Editing a minibinder against a ParA family protein

The target is a ParA family protein from Deinococcus.

Target sequence: MTLTTTVHSYAGGVAKSATARDLSAALALLGHRVLLIDADHQADLSVSLGVDIDEEFANADDSFGNTIGPAVLGTGVLPEARRVFGLDLIPSSVTLYNLEKELKADVSMVVGLRYALDEVRAAGKYDFIFIDTNPTLGDMATLALLAADRVLLPIPPNRKGMRAGSFIKSRVEKGHYKRLNPGLSVLPPVITQTPNTTLARQYMAEIESVFGTTLGVIKQRPGLYPSAMERATPVPHLDQGEGKAEVMALAEAFLKVTGERHGS

Starting binder: SSVDEYDLMNLYDLVSGFKEKDEEKWEEVEKAYEKYKEAFDNGDEDALEKAKKFLEAAEDLLKGVDPEEAENANFLLEFLEEDVEEAQ

Modelled complex:
Amino acid sequence: MTLTTTVHSYAGGVAKSATARDLSAALALLGHRVLLIDADHQADLSVSLGVDIDEEFANADDSFGNTIGPAVLGTGVLPEARRVFGLDLIPSSVTLYNLEKELKADVSMVVGLRYALDEVRAAGKYDFIFIDTNPTLGDMATLALLAADRVLLPIPPNRKGMRAGSFIKSRVEKGHYKRLNPGLSVLPPVITQTPNTTLARQYMAEIESVFGTTLGVIKQRPGLYPSAMERATPVPHLDQGEGKAEVMALAEAFLKVTGERHGS
Amino acid sequence: SSVDEYDLMNLYDLVSGFKEKDEEKWEEVEKAYEKYKEAFDNGDEDALEKAKKFLEAAEDLLKGVDPEEAENANFLLEFLEEDVEEAQ
């Protein structure tokens, strides 16, 4: 049985794509079959995994190429994923901006990714599907949330992160998303980009108060994360120290939370 | 305590989804945002005051929209209003 998780935040710069990348890679290292979908036209996730988005755009047969675009807008069939670092990736490109425009013009298409994933989930090829979406509150985020069983919130320990995370949680549990996707639930959040300050610790405590618990903490590591991006390599494949240990612990926590539901 | 240009742009985009609810008020939102954007791009001292005017116009339009439909826009509006107050 396949579990689909959307990694979502409102604010940019909260390590959303790095969290999606590193969690997916860690789960693959633990022997799980993982599909990772880049649903953000900025393509930070795809680039961080070595996709040359300029070459992908130049070689595309249409304006959407090998992205989710064609499946969402009409075909219902996802493109063939590419194999990277032991997981499968459906990349993004700048052309996915045209999908955002189409969704704005016809909001009924926001269910399209869910429908495209129905066949993938039925085939039983993957244990986990992760969707990395735009860090916005618009229709691309809705597209990804309607396709998911769980939402994972990377939350930096600051006011904006706390406020946005709490708002999204409310929308999923009580509001609009509850009605549209009643099977969607919020995972314990990941506290990201944690500096060692009193103010950050205060926000971390507030996050735990609102969510009850956290999935894990990913510390601010200025040497590691820029290097991972430059080398286009997930942290668990690059680092042999505390950074890898944090990401592997996050994967184990994810398995515990989702495996208990799966196995009960 | 600054007001994030990206957040203001995102509010503008969300509010644009309600253009057809009240085209006259949308025109006021559009004018206010353009004045903010020009002031911000030029580094003008009154960019913050123009941002405040944009938020007021957005609020005026959103009051006429079903709160459930406008929930995302109202969240961001409230967040930005707090940022403006802190920035003075």
């Amino acid at each position: 049985m396949t579990l689909t998780t959307t990694v979502h935040s409102y604010a940019g710069g909260v390590a959303k794509s790095a969290t999606a990348r590193d969690l997916s890679a860690a789960l693959a290292l633990l022997g799980h079959r993982v599909l990772l979908i880049d649903a953000d036209h900025q393509a930070d996730l795809s680039v961080s995994l070595g996709v040359d988005i300029d070459e992908e755009f130049a070689n595309a047969d249409d304006s959407f190429g090998n992205t989710i675009g064609p499946a969402v807008l009409g075909t219902g069939v996802l493109p063939e994923a590419r194999r990277v670092f032991g997981l499968d990736l459906i990349p993004s490109s700048v052309t996915l901006y045209n999908l955002e425009k189409e969704l704005k013009a016809d909001v009924s298409m926001v269910v399209g990714l869910r429908y495209a994933l129905d066949e993938v989930r039925a085939a039983g090829k993957y244990d986990f599907i992760f969707i990395d979406t735009n860090p916005t509150l618009g229709d691309m985020a809705t597209l990804a949330l309607l396709a998911a069983d769980r939402v994972l919130l990377p939350i930096p320990p600051n006011r904006k992160g706390m406020r946005a995370g709490s708002f999204i949680k409310s929308r999923v549990e009580k509001g609009h998303y509850k009605r549209l996707n009643p099977g969607l639930s919020v995972l314990p959040p990941v506290i990201t980009q944690t500096p060692n300050t009193t103010l950050a610790r205060q926000y971390m405590a507030e996050i735990e108060s609102v969510f009850g618990t956290t999935l894990g903490v990913i510390k601010q590591r200025p040497g590691l994360y820029p290097s991972a991006m430059e080398r286009a390599t997930p942290v668990p494949h690059l680092d042999q120290g505390e950074g890898k240990a944090e990401v592997m612990a996050l994967a184990e926590a994810f398995l515990k939370v989702t495996g208990e539901r799966h196995g009960s | 305590s600054s007001v994030d240009e990206y957040d203001l742009m995102n509010l503008y985009d969300l509010v644009s989804g309600f253009k057809e609810k009240d085209e006259e008020k949308w025109e006021e939102v559009e004018k206010a945002y353009e004045k903010y954007k020009e002031a911000f791009d030029n580094g003008d001292e009154d960019a913050l005051e123009k941002a405040k005017k944009f938020l007021e116009a957005a609020e005026d339009l959103l009051k006429g929209v079903d709160p459930e439909e406008a929930e995302n826009a109202n969240f961001l509006l409230e967040f930005l209003e707090e940022d403006v107050e802190e920035a003075q």

All structures and binding outcomes here are predictions from modeled complexes, and none has been measured.

1. How is the binder with L14F and E78L predicted to fare against the starting design, its parent? Result: Far worse, so the parent stays. L14, in the binder's first helix, rests against target L137, while E78, in the fourth, only grazes target R163. The variant has no reliable docked position. A bulkier ring at 14 may fit poorly, but the edits cannot be judged separately.

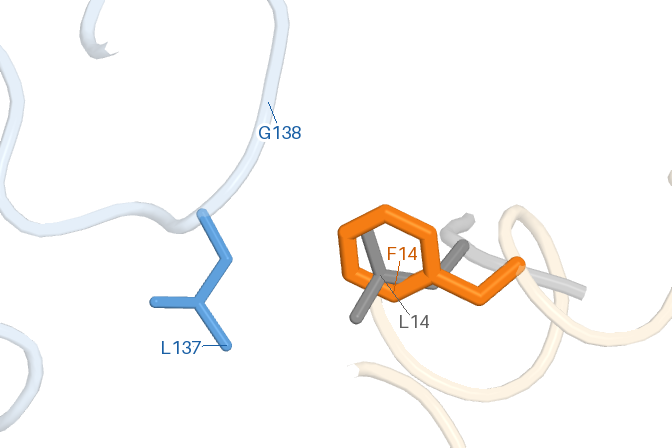
L14F beside target L137 and G138, with the old side chain gray, the new one orange and target residues blue. These views use one predicted model apiece and draw its polar contacts as dashes; the description keeps to bonds found in a majority of the models.

2. How would L14K and E68T change the modeled interaction? Result: They would weaken it greatly, and both are dropped. Lysine brings a charge to the spot beside hydrophobic target L137, and threonine cannot keep the salt bridge from binder loop residue E68 to target R179. Either could matter, but the variant's placement is too uncertain to tell.

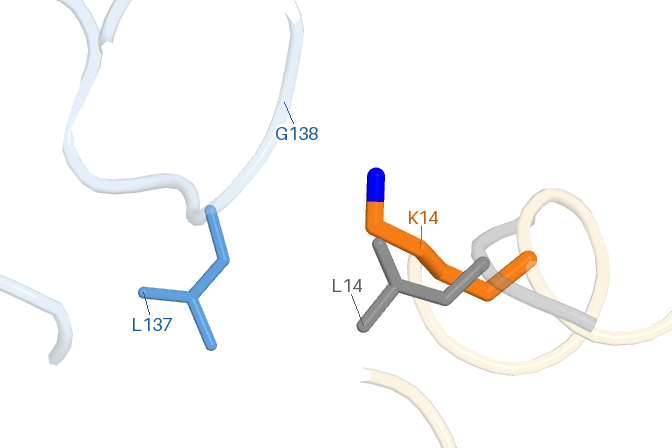
L14K with target L137 and G138.

3. Do N10D and L76A leave predicted affinity intact? Result: It actually increases, and this design becomes the parent. Binder N10 hydrogen-bonds to target Y10, whereas D10 lies against target T136. In the fourth helix, the smaller A76 still touches target Y10. Binder F75 now reaches that ring too, and D83 pairs with target K160, while D7 loses its hold on both. The interface seems to resettle, and neither edit can take sole credit.

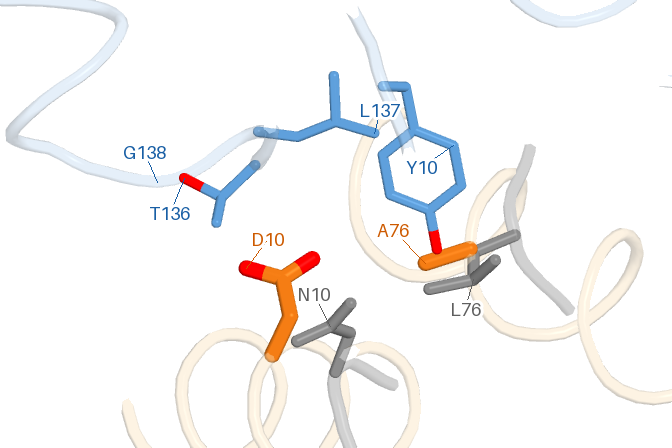
N10D and L76A with target Y10, T136, L137 and G138.

4. Is the design with D10N and E71P expected to keep, gain or lose binding? Result: It is likely to lose binding, so the parent stays. Binder position 10 touches target T136 either way. Binder E71 lies against target F167 and forms a salt bridge with target R171, while proline keeps only a nonionic contact with R171. Proline may also strain the fourth helix, though undoing N10D could contribute to the loss.

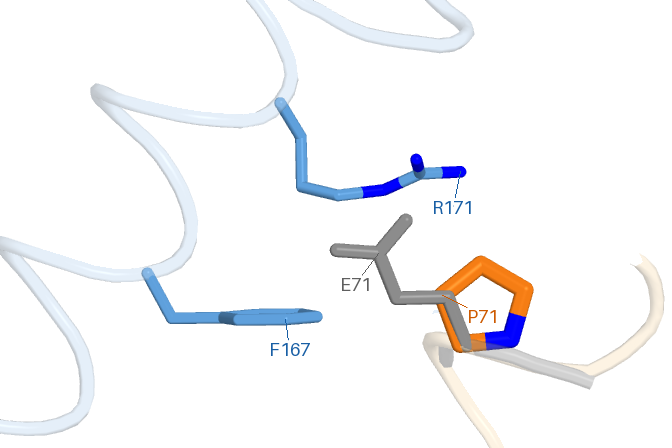
E71P with target F167 and R171.

5. How do F75L and E86T fare against the parent in the prediction? Result: Far worse, and neither is kept. Binder F75 sits among target Y10, L137, R163, A164 and F167, and binder E86 pairs with target R159. The variant finds no dependable binding position. Leucine may be too small to fill the ring's place, although threonine also gives up the charge at 86.

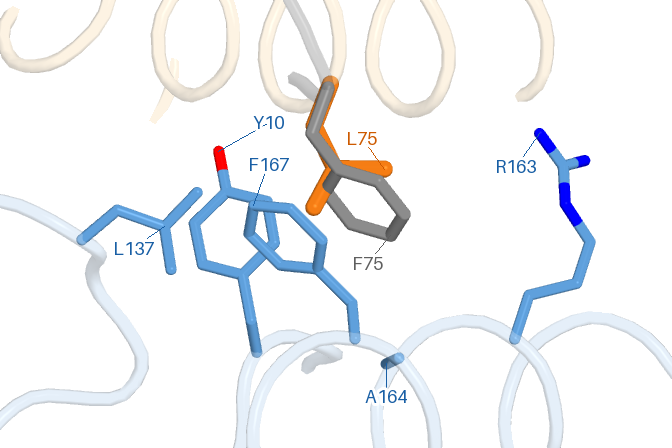
F75L with target Y10, L137, R163, A164 and F167.

6. What would L14M and F75I do to predicted binding? Result: They would weaken it sharply, leaving the parent in place. Flexible methionine replaces the leucine against target L137, and branched isoleucine replaces the ring between target Y10 and F167. No trustworthy complex emerges. Together with design 5, this suggests that hydrophobicity alone is not enough at binder position 75, though neither design isolates that edit.

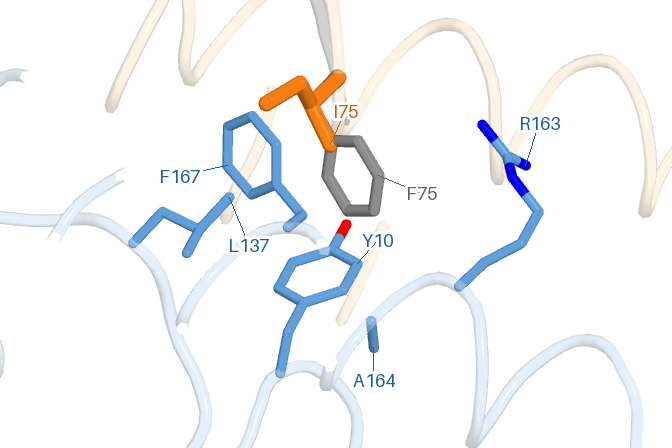
F75I, laid onto the parent's pose, with target Y10, L137, R163, A164 and F167.

7. Does computed affinity hold with D7Q and M9F? Result: It rises, and both edits carry forward. In the first helix, D7 only brushes target A11, but the longer, neutral Q7 hydrogen-bonds to the backbone of target Y10 and P135 and lies against Y10. Binder M9 has no steady contact, and F9 just reaches target Y97 and E100. Binder Y6 also gains contacts with target H41, Y97 and E100. Glutamine's amide plausibly anchors the helix, but the gain belongs to the pair.

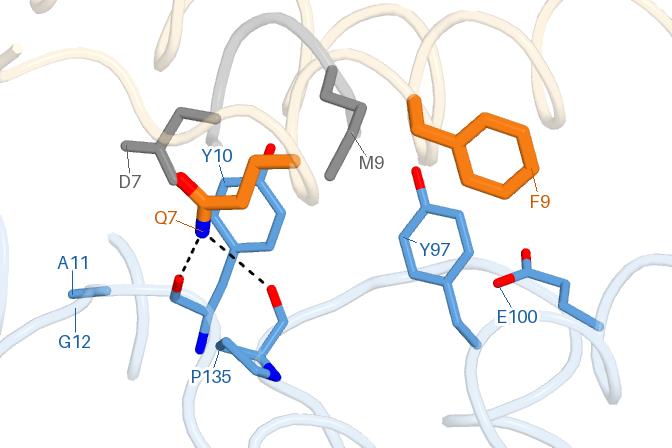
D7Q and M9F with target Y10, A11, G12, Y97, E100 and P135.

8. Should D13N and N72V be expected to keep, gain or lose binding? Result: A gain is likely, and this is the new parent. Binder D13 pairs with target K104 but sits near the like charges of target E100 and D139. Neutral N13 hydrogen-bonds to E100 instead. Binder N72 hydrogen-bonds to target R171, Y177 and the L137 backbone and touches F167, whereas V72 simply nestles against L137 and R171. Less repulsion and a nonpolar contact may together outweigh the lost bonds.

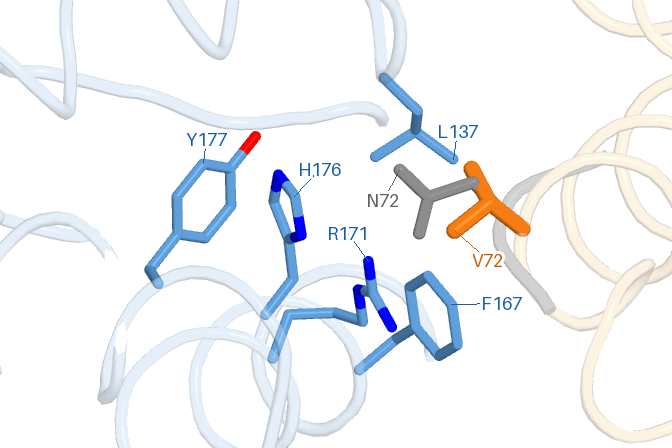
N72V with target L137, F167, R171, H176 and Y177.

9. How does the design with Y6F and E86H compare with the parent when modeled? Result: About equally, so the parent stays. Binder F6 loses tyrosine's hydrogen bond to target E100 but still fits against target H41, Y97, N134 and T136. Near the end of the fourth helix, H86 gives up the salt bridge from E86 to target K160. Neither the hydroxyl nor that bridge appears essential.

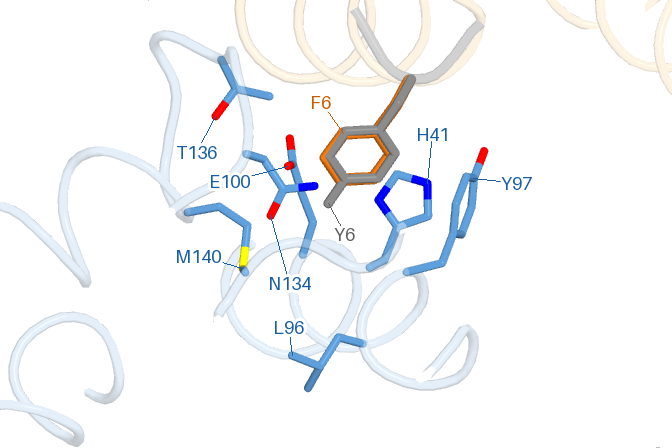
Y6F with target H41, L96, Y97, E100, N134, T136 and M140.

10. How would Y6W and E71R alter the predicted interaction? Result: They would weaken it, and both are set aside. Binder W6 keeps tyrosine's packing partners but not its bond to target E100, and neighboring binder E5 loses target Y97. Binder R71 still touches target F167 but trades the salt bridge with target R171 for a hydrogen bond to target S170. The larger ring, or a positive charge near R171, could be responsible.

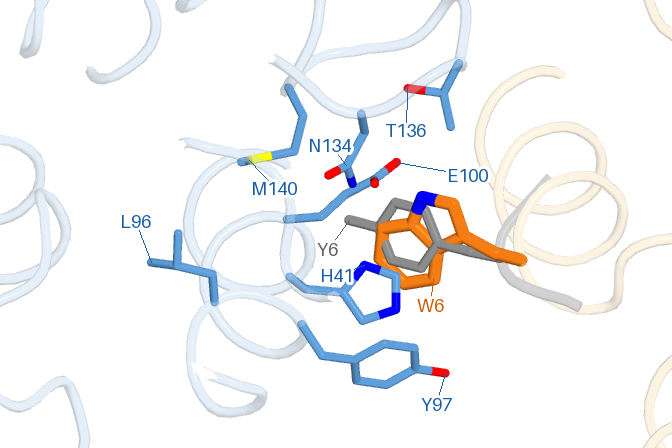
Y6W with target H41, L96, Y97, E100, N134, T136 and M140.

11. Do Q7I and E82S preserve modeled affinity? Result: No, it drops steeply, and the parent stays. Binder I7 touches target Y10 and A11, but its side chain cannot make glutamine's hydrogen bonds to the target backbone. In the fourth helix, E82 bridges target R159 and R163, while the short, neutral S82 only skims R163. Both helices lose polar anchors, and either loss could explain the drop.

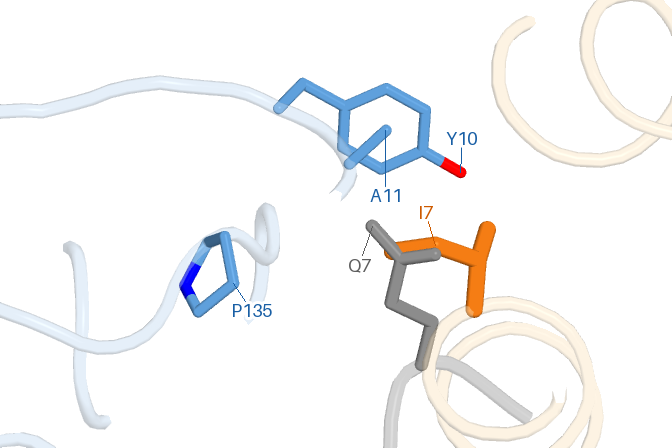
Q7I with target Y10, A11 and P135.

12. Are Q7T and E86Q predicted to keep, gain or lose binding? Result: A large loss is likely, so neither is kept. Binder T7 still touches target Y10 but makes no bond to the Y10 or P135 backbone, perhaps because it is too short. Binder Q86 loses the salt bridge to target K160. Design 9 loses that same bridge without evident cost, which makes Q7T the likelier cause.

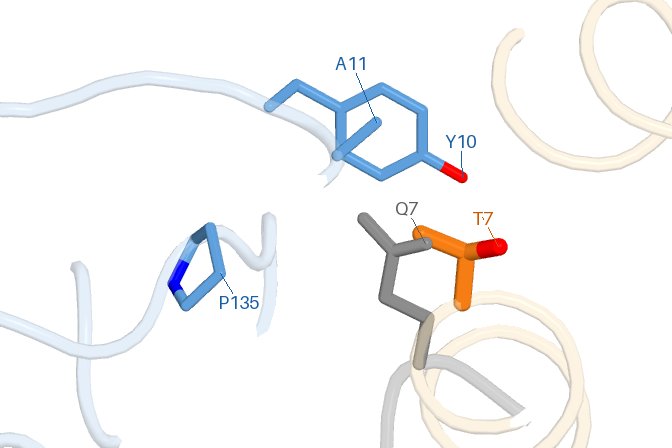
Q7T with target Y10, A11 and P135.

13. How are D10Y and E71D expected to fare against the parent? Result: Far worse, and the parent stays. At binder position 10, tyrosine keeps the hydrogen bonds to the backbone of target L137 and G138 and removes a like charge near target E100. The shorter binder D71 still pairs with target R171 but no longer touches target F167. Binder E5 also loses target Y97, so tyrosine's bulk may shift the first helix. These contacts do not fully explain so large a drop.

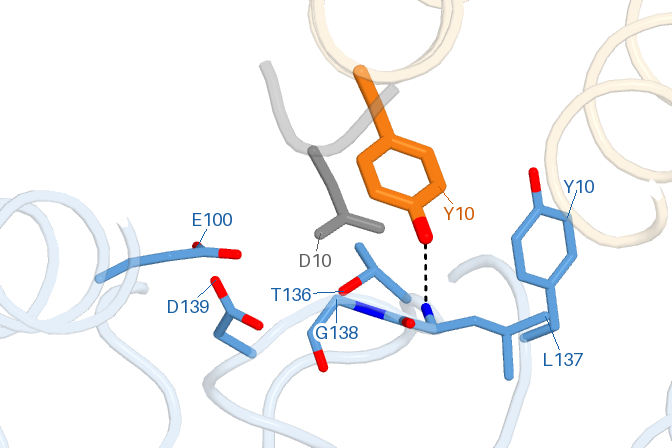
D10Y with target Y10, E100, T136, L137, G138 and D139.

14. How would Y6F and L14T affect computed binding? Result: They would likely leave it about the same, so the parent stays. Binder F6 again keeps the ring's contacts without the hydrogen bond to target E100. Binder L14 by now rests on target G138 rather than L137, and the smaller T14 hardly reaches it. Leucine thus seems dispensable in this parent, even though edits at 14 accompany large predicted losses in designs 1, 2 and 6.

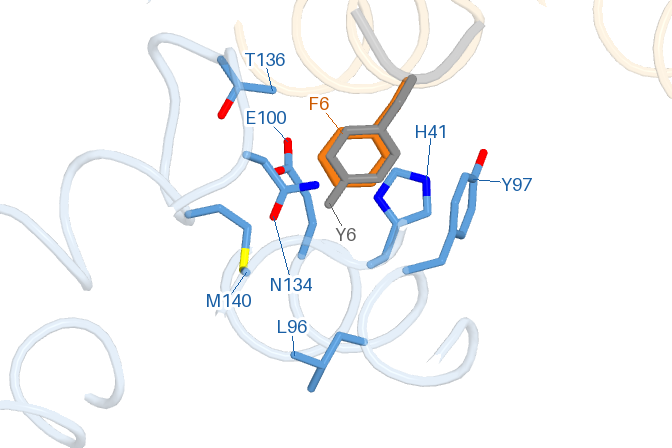
Y6F with target H41, L96, Y97, E100, N134, T136 and M140.

The best overall is design 8, which carries D7Q, M9F, N10D, D13N, N72V and L76A. It is predicted to bind far better than the start, with a confidently modeled interface.

Final binder: SSVDEYQLFDLYNLVSGFKEKDEEKWEEVEKAYEKYKEAFDNGDEDALEKAKKFLEAAEDLLKGVDPEEAEVANFALEFLEEDVEEAQ

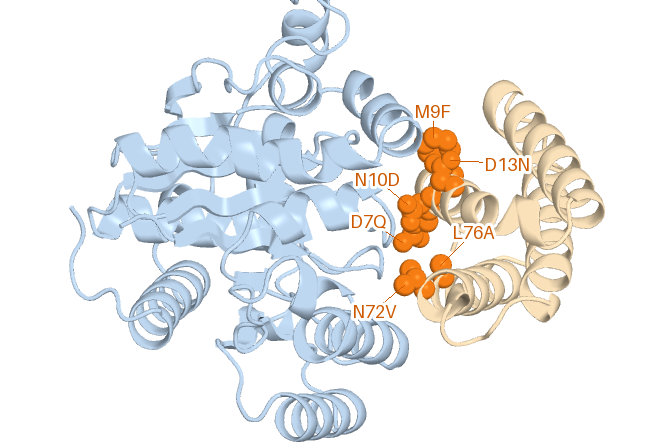
The final complex, with the target pale blue, the binder pale orange and side chains that differ from the start as orange spheres.

What does this target want from a binder? On the first helix, the predictions favor tyrosine or phenylalanine at 6, against target H41 and Y97, and glutamine at 7, reaching the backbone of target Y10 and P135. They also favor phenylalanine at 9 beside target Y97, a compact aspartate at 10 by the target's T136 to G138 loop, and a neutral amide at 13 near acidic target E100.

On the fourth helix, they favor phenylalanine at 75 among target Y10, L137, R163 and F167, with binder F79 packing nearby, valine at 72 and alanine at 76. Glutamate suits 71, facing target R171, and acidic residues at 78, 82 and 83 complement target R159, K160 and R163. Binder positions 14 and 86 show some tolerance in the final design.

Because edits come in pairs, the cautions are inferences. The predictions argue against replacing the ring at 75 with an aliphatic side chain, putting isoleucine or threonine at 7, enlarging the side chains at 6 or 10, and giving up the glutamates at 71 or 82.